A binder for this thermonuclease family protein from an unclassified Mesorhizobium has to satisfy several kinds of chemistry at once. The site offers strand edges that need backbone hydrogen-bond partners, nonpolar side chains to shield from water, and polar and charged groups that are costly to bury unpaired.

Target sequence: MDGDTIEIHGQRIRFNGIDAPESRQLCKDANGLDYPCGRRSAEALDAFLAESRPVQCTFVAWDRYHRFVGDCHRADGASVASWMVEHGQALDWPQYSHGTYADLQAHAKSAKVGLWTGEFEAPWDWRAGHSDDPKPSTNRKFNLVSQGKIAQSYSCQPRRYCSQISSCEEARWYLSNCSWGGKLDRDSDGIPCEGLC

Starting minibinder, 80 residues: MLKVVNYSGVFEDEGVTVSLTKKGDYIQVDVSVIDEGEIHKDTYYYGEDDFKEAFDRARAYLPNKKFPTFTFDWEEVEDQ

Folding the sequences together gives this model.
Amino acid sequence: MDGDTIEIHGQRIRFNGIDAPESRQLCKDANGLDYPCGRRSAEALDAFLAESRPVQCTFVAWDRYHRFVGDCHRADGASVASWMVEHGQALDWPQYSHGTYADLQAHAKSAKVGLWTGEFEAPWDWRAGHSDDPKPSTNRKFNLVSQGKIAQSYSCQPRRYCSQISSCEEARWYLSNCSWGGKLDRDSDGIPCEGLC
Amino acid sequence: MLKVVNYSGVFEDEGVTVSLTKKGDYIQVDVSVIDEGEIHKDTYYYGEDDFKEAFDRARAYLPNKKFPTFTFDWEEVEDQ
């Protein structure tokens, strides 16, 4: 576990929009000495979460490492990402947050808390310098969990009902291609889901 | 160290109710759809390591713009 991820049965939850020091990352303290900032960040997260259970996460996306990217809050309403940045245990990651935590980061920096007590390398730069990480296949090519863009790829599983179908094109595809598709055409006139078509 | 041992989510929109719940060593997805005055129910089962598959099944019943919210709870596990 590091400072921006928790785990459920081999599935990881990543806190959206922040980046914490890697588990093996070292930083400099106020005296210029190495300390295990990655481990410290993970310990701070553990302590923070333990104070108010359970945690509630809103799904944002699956990332290229198949992690559940979420916006998470403790039962008392405290935002996990906000707390981690405010206490200098993670950085705002503008590429993904669009600056959401920038003000909290500025306050943490001026207060010299957490990472800001000394010098450190940003986690994204540290990873680049320690390039044993597998390079993700991230481009316009299809990956294993995505069969392309919004090409309206349809499947007969699960069985769908007219209230769950978003376009006439989709309804017609089910009518033509799925064993249950005929149930979408209650009038048997060749036009599925009258409200859509 | 925290290990998530319980989670659940319930999602409702326009006559669709979907729940995803960890039940011990498996995941259960329950779906209820109201369509033209009829109630349709389906239940799906997944192994405890198949959260993404279960989640994707549940989300397939929801409009594309919905962002499901899950509750996660855990027990502290001492690092050995």
């Amino acid at each position: 576990m590091d400072g921006d991820t928790i785990e459920i049965h081999g599935q990881r939850i990543r806190f959206n929009g922040i980046d914490a020091p890697e588990s093996r990352q070292l930083c400099k303290d106020a005296n210029g000495l190495d300390y295990p900032c990655g481990r410290r960040s993970a310990e701070a997260l553990d302590a923070f979460l333990a104070e108010s259970r359970p945690v509630q996460c809103t799904f944002v996306a699956w990332d290229r490492y198949h992690r559940f990217v979420g916006d998470c809050h403790r039962a008392d309403g405290a935002s996990v990402a906000s707390w981690m940045v405010e206490h200098g245990q993670a950085l705002d990651w503008p590429q993904y947050s669009h600056g959401t935590y920038a003000d909290l980061q500025a306050h943490a920096k001026s207060a010299k808390v957490g990472l800001w007590t000394g010098e450190f390398e940003a986690p994204w730069d540290w990873r680049a310098g320690h390039s044993d990480d597998p390079k993700p296949s991230t481009n316009r090519k299809f990956n294993l969990v995505s069969q392309g863009k919004i090409a309206q790829s349809y499947s007969c599983q699960p069985r769908r009902y007219c209230s769950q179908i978003s376009s006439c094109e989709e309804a017609r595809w089910y009518l033509s291609n799925c064993s249950w598709g005929g149930k979408l055409d209650r009038d048997s006139d060749g036009i599925p889901c009258e409200g859509l078509c | 160290m925290l290990k998530v041992v319980n989670y659940s989510g319930v999602f409702e929109d326009e006559g669709v109710t979907v729940s995803l719940t960890k039940k011990g060593d498996y995941i259960q997805v329950d779906v209820s759809v109201i369509d033209e005055g009829e109630i349709h129910k389906d239940t799906y089962y997944y192994g405890e390591d198949d959260f993404k598959e279960a989640f994707d099944r549940a989300r397939a019943y929801l409009p594309n713009k919905k962002f499901p919210t899950f509750t996660f709870d855990w027990e502290e596990v001492e690092d050995q």

Every structure and outcome here is computed, and none comes from an experiment. Each trial mutates the working design, meaning the best binder so far, and is compared with it.

## Trial 1: E38D/F67G/D73M

Binder D73 forms a salt bridge with target R53 and rests on P54. Binder F67 only grazes target T58 and F59, while binder E38 has no lasting contact. The variant is predicted to bind more weakly.

D38 pairs with target R186, but G67 touches nothing, M73 shifts to target Q56, and a backbone hydrogen bond to target C57 disappears. Loosened strand pairing may be the cost, though no single mutation can be blamed.

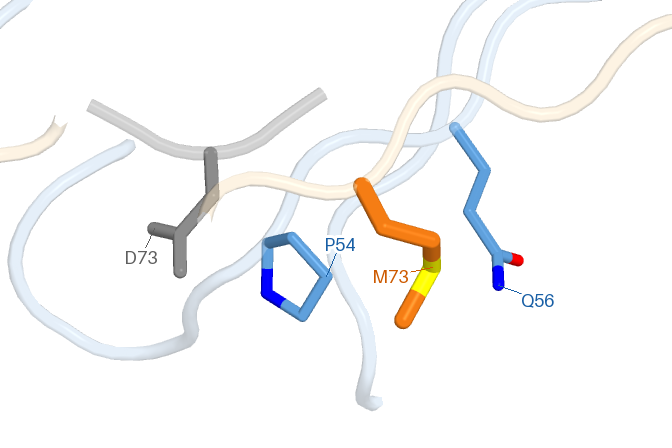
D73M near target P54 and Q56 (blue), with the old side chain (gray) overlaid on the pose of the new one (orange). Only one of the repeated predictions is pictured each time, with dashes for its possible hydrogen bonds; the text counts only contacts that most of the models share.

## Trial 2: V33H/H40Y/F72M

Binder V33 and H40 both touch target Y161, and V33 also meets target Q164. Binder F72 sits among target I8, I13 and C57. The result is a predicted loss.

The binder shifts, H33 and Y40 hold no steady contacts, and M72 keeps its backbone bond but packs only against target I13. Poorer packing in either region could be responsible.

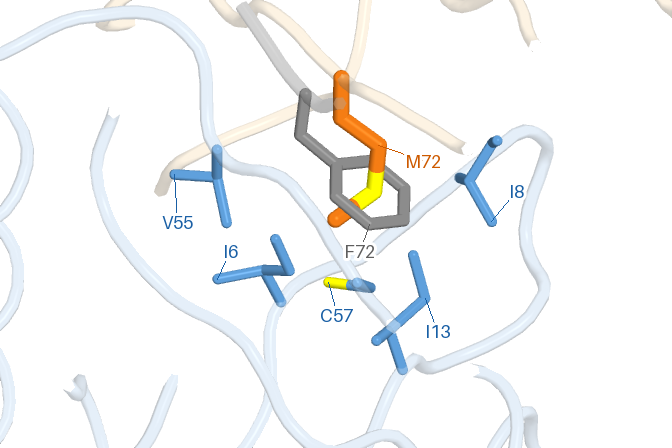
F72M with target I6, I8, I13, V55 and C57.

## Trial 3: F72Y

This mutation adds just a hydroxyl to the binder ring that lies against target I8, I13 and C57. It is predicted to be damaging.

No reliable pose emerges, so the new contacts are unknown. A reasonable inference is that this nonpolar pocket lacks the room or a hydrogen-bond partner for the hydroxyl.

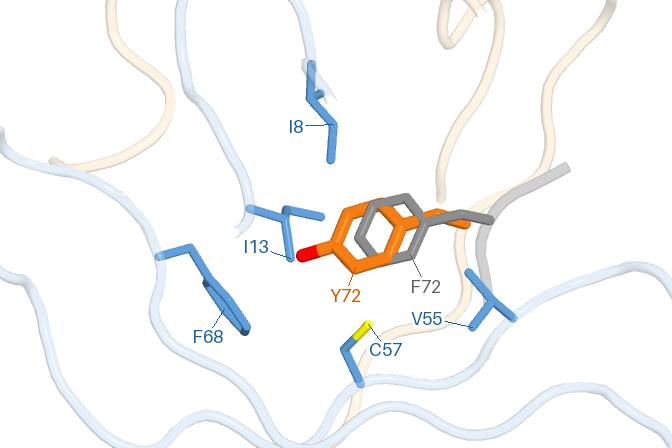
F72Y with target I8, I13, V55, C57 and F68.

## Trial 4: H40W/Y61P/F72M

Binder H40 touches target Y161, binder Y61 lies against target P158 and Q164, and binder F72 occupies the nonpolar pocket. Replacing all three brings a large predicted loss.

Again the binder cannot be placed with confidence. Proline lacks a backbone amide hydrogen and may disturb the helix at position 61, but its effect cannot be separated from the others.

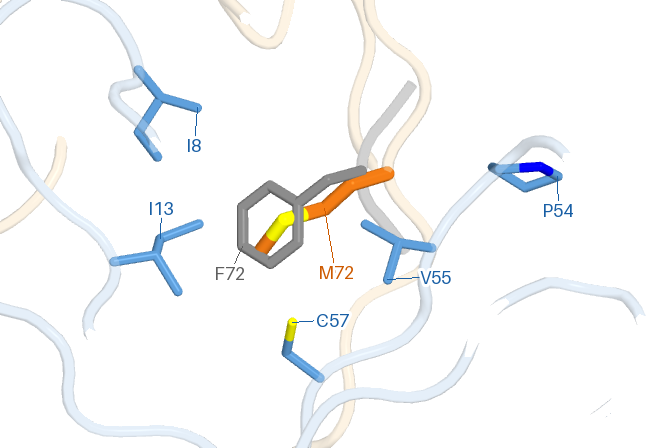
F72M, overlaid on the earlier pose, with target I8, I13, P54, V55 and C57.

## Trial 5: F70M

In the binder's last strand, F70 pairs its backbone with target C57 and sets its ring against target F68. The variant is predicted to bind much more tightly and replaces the start as the working design.

M70 keeps both contacts, while binder D56, R59 and T71 add interactions with target W62, F59 and Q56, respectively. Flexible methionine may fit better than a rigid ring, letting the surrounding surfaces settle together.

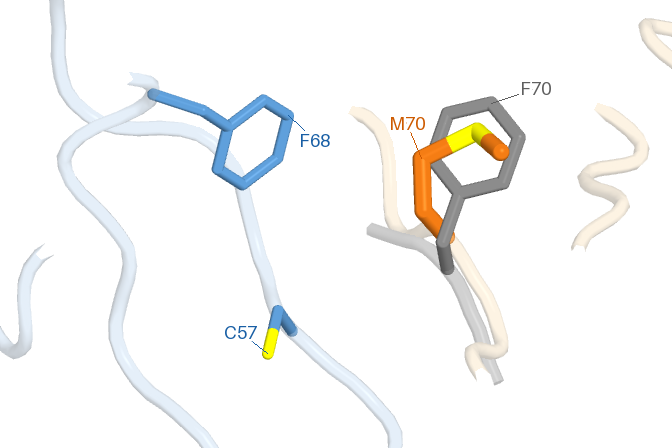
F70M beside target C57 and F68.

## Trial 6: D42N

Binder D42 hydrogen-bonds to target Q164 in the working design. Removing its charge is predicted to be tolerated, but offers no advantage and is not kept.

N42 has no steady partner, which suggests that the original bond is worth little, as is common where water competes.

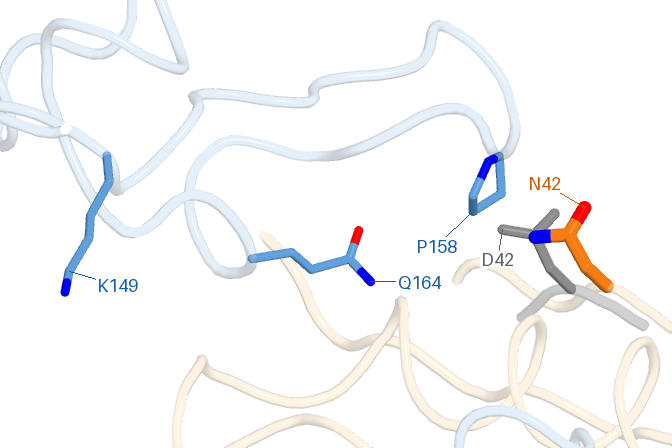
D42N with target K149, P158 and Q164.

## Trial 7: K52R

From the binder's helix, K52 leans on target W62 and H66. Predicted binding is about the same with arginine, so lysine stays.

R52 preserves both contacts, although its charge comes near target R140. Either long side chain seems able to supply the packing.

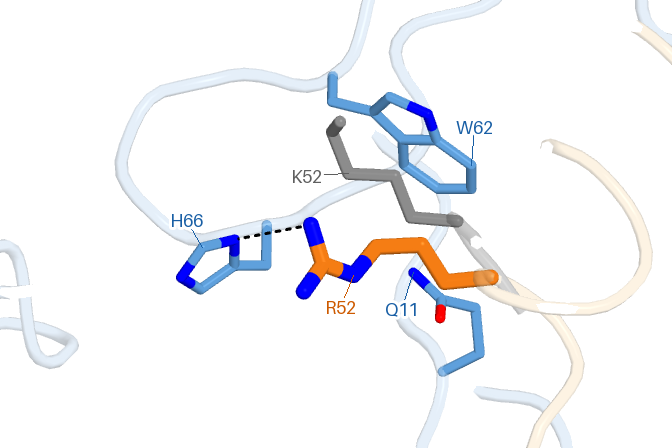
K52R with target Q11, W62 and H66.

## Trial 8: Y26F

Y26, in the binder's third strand, makes no regular contact with the target. Deleting its hydroxyl yields neither a predicted gain nor a loss, and the mutation is set aside.

F26 is equally uninvolved, as expected of a position outside the interface.

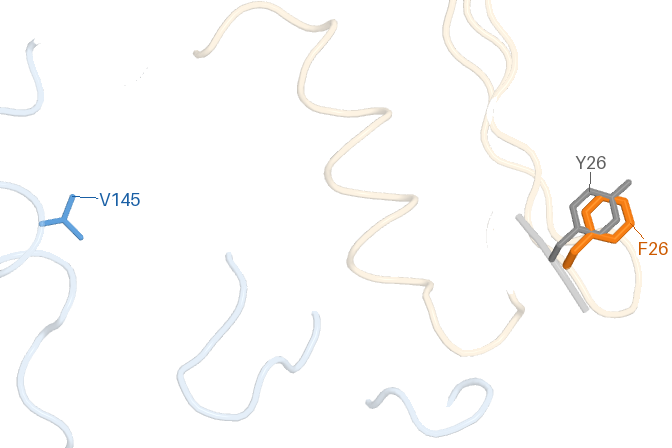
Y26F with target V145.

## Trial 9: W74Y

Binder W74 nestles against target L49, R53, P54 and V55, with its backbone hydrogen-bonded to R53. Tyrosine is predicted to be advantageous and joins the working design.

Y74 retains these contacts and adds hydrogen bonds to the backbone of target L49 and S52. The comparison with F72Y is instructive: a hydroxyl probably helps here because polar partners lie within reach.

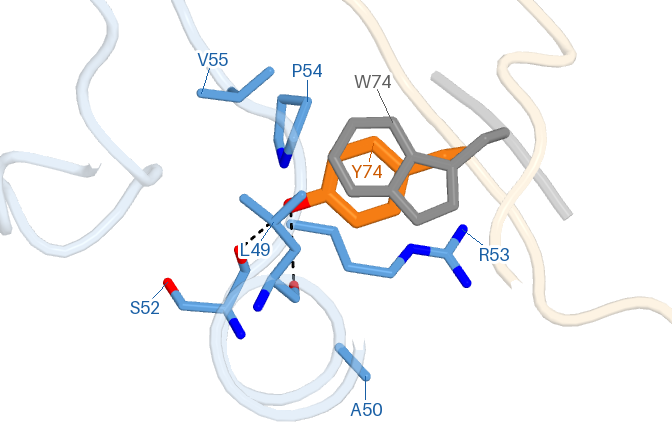
W74Y among target L49, A50, S52, R53, P54 and V55.

## Trial 10: E53I/F72H/E76A

Binder F72 now touches target I8, I13, V55, C57 and F68, whereas neither glutamate has a steady partner. Together the mutations are predicted to weaken binding, and they are dropped.

I53 and A76 remain out of contact, and H72 stays in the pocket but loses target F68. Burying a smaller, more polar ring is the likeliest cause, though the other mutations may contribute.

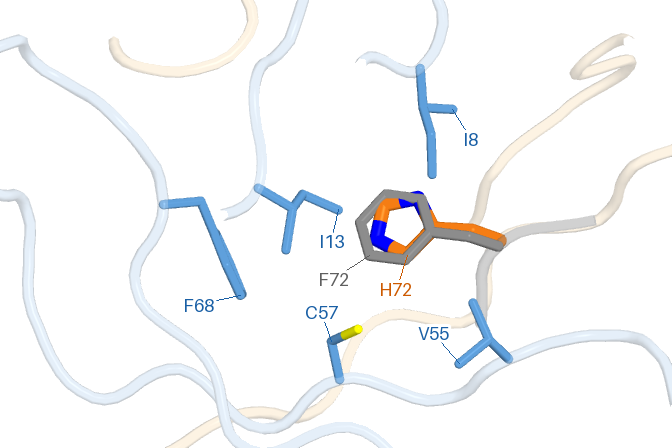
F72H with target I8, I13, V55, C57 and F68.

## Trial 11: E36V/F55Y/D56F

Binder E36 forms a salt bridge with target R186, binder F55 covers target F59, W62 and F68, and binder D56 hydrogen-bonds to target W62. This variant is predicted to bind far more weakly.

V36 loses the salt bridge, F56 touches target W62 without the hydrogen bond, and Y55 brings a hydroxyl to the same aromatic cluster. Each is a plausible cost, but their shares are unknown.

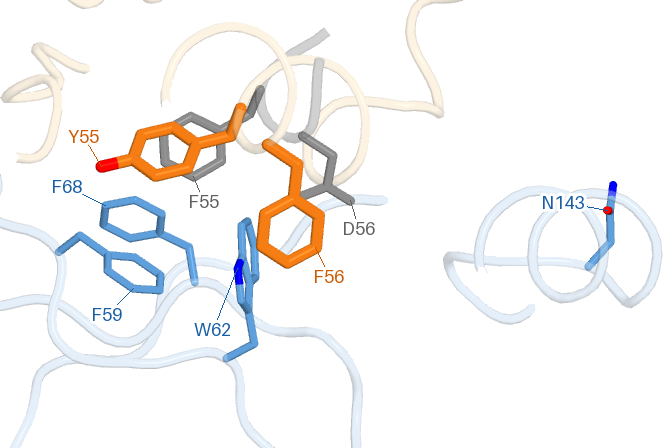
F55Y/D56F with target F59, W62, F68 and N143.

## Trial 12: M1R

The binder's first residue, M1, touches the target's own M1. Arginine leaves predicted binding essentially unchanged, and the working design stands.

R1 lies against target A42 and forms a salt bridge with target D46. The attraction may merely repay the cost of desolvating the charges and ordering a chain end.

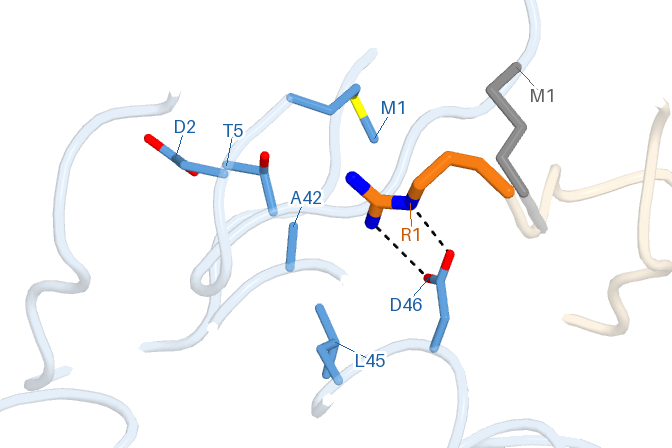
M1R with target M1, D2, T5, A42, L45 and D46.

## Trial 13: R59L

Binder R59 rests against target F59. Leucine is predicted to be tolerated, with no gain to carry forward.

L59 meets the same ring, suggesting that this contact depends on hydrocarbon surface more than on charge.

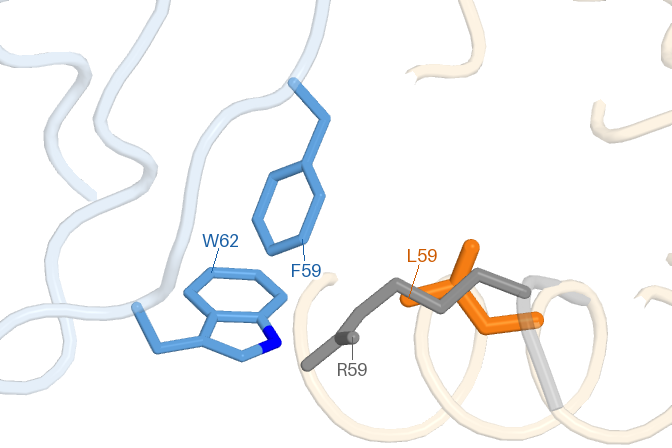
R59L beside target F59 and W62.

## Trial 14: K22P/D56N/P68R

Binder K22 brushes target H9, binder D56 hydrogen-bonds to target W62, and binder P68 pairs its backbone with target F59. The combination gives a predicted loss and is discarded.

N56 and R68 preserve those bonds, R68 also reaches target T58, and P22 makes no contact. These contacts do not readily explain the result; proline may strain the binder's second strand.

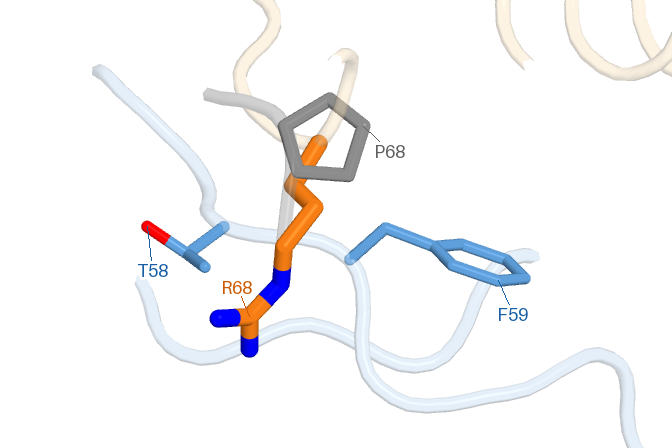
P68R beside target T58 and F59.

## Trial 15: F67P

The binder's loop residue F67 only skims target T58 and F59. Proline makes no clear difference to predicted binding and is not adopted.

P67 settles against target T58, so the large ring appears dispensable here.

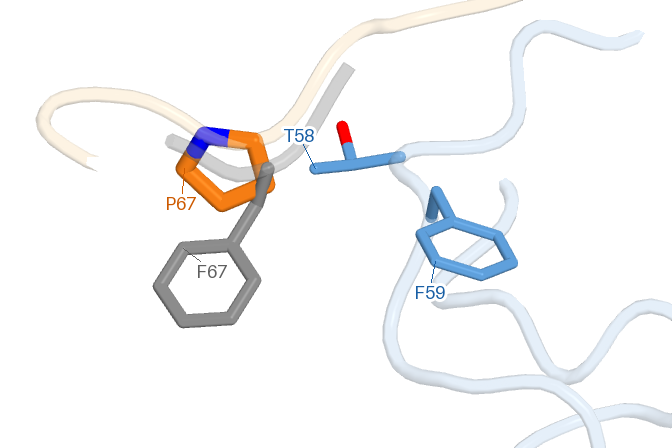
F67P beside target T58 and F59.

## Trial 16: M1R/R57L/K66F

Binder M1 touches target M1, binder R57 hydrogen-bonds to target Q157, and binder K66 has no stable contact. The variant is predicted to bind more tightly and becomes the working design.

R1 again pairs with target D46, which also gains a hydrogen bond from the backbone of binder L2. L57 fits against target Q157 and P158, while F66 stays out of contact. Since M1R alone is neutral, the gain probably involves one or both of the other mutations, perhaps through leucine's packing.

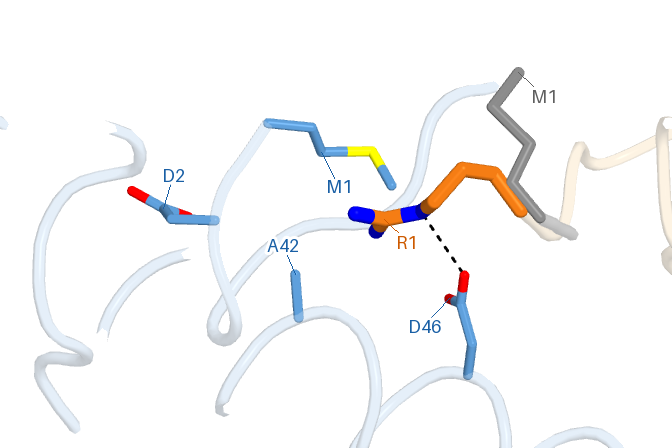
M1R with target M1, D2, A42 and D46.

## Trial 17: H40R

Binder H40 lies against target Y161. With arginine, predicted binding stays level, so histidine is retained.

R40 contacts the same ring, probably because its flat guanidinium group or its hydrocarbon stem can stand in for imidazole.

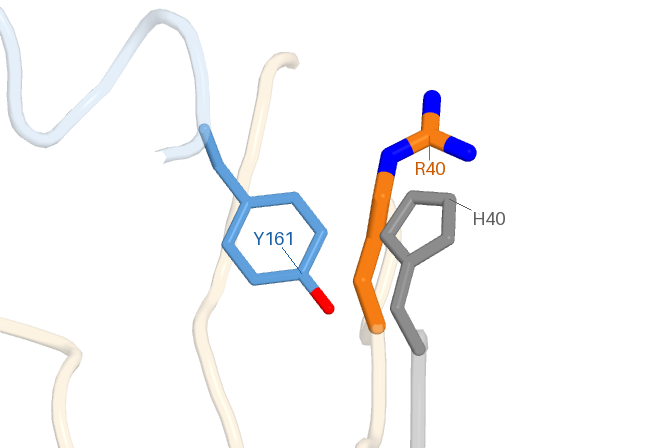
H40R beside target Y161.

## The resulting design and what the target favors

The best design in the series carries M1R/R57L/K66F/F70M/W74Y. Its interface is modelled with confidence, and it is predicted to bind much more tightly than the start.

Final sequence: RLKVVNYSGVFEDEGVTVSLTKKGDYIQVDVSVIDEGEIHKDTYYYGEDDFKEAFDLARAYLPNKFFPTMTFDYEEVEDQ

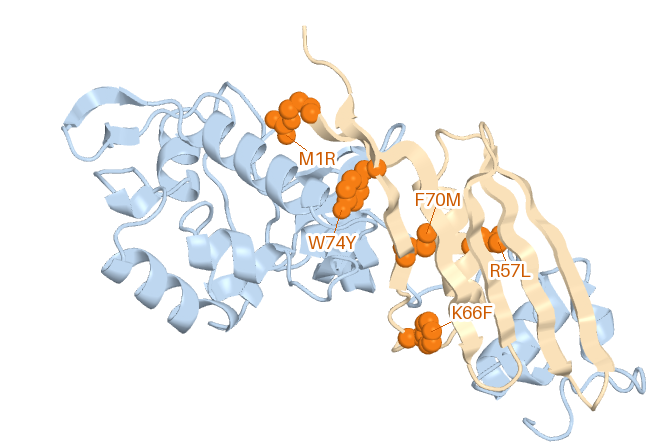
The final complex, with the target pale blue, the binder pale orange and the side chains that differ from the start as orange spheres.

The predictions favor a binder strand that pairs with the backbone of target V55 and C57 and presents three distinct side chains. Binder position 70 does better with flexible methionine than with phenylalanine against target F68. Binder position 72 favors phenylalanine in the pocket lined by target I8, I13 and C57. Binder position 74 favors tyrosine, which combines ring packing with hydrogen bonds to the target backbone.

Around this strand, the favored design keeps binder F55 and D56 against target W62, and binder E36 opposite target R186, although these are tested only in combination. Leucine near target P158 likewise has support only as part of a group. Binder positions 26, 40, 42, 52, 59 and 67 accept the single substitutions tried, and an added salt bridge at position 1 brings no predicted gain by itself.

The clearest thing to avoid is a polar group at binder position 72, where every variant that gives up phenylalanine is predicted to bind more weakly. The predictions also suggest caution with proline inside the binder's helix or strands, and with removing several paired polar groups at once.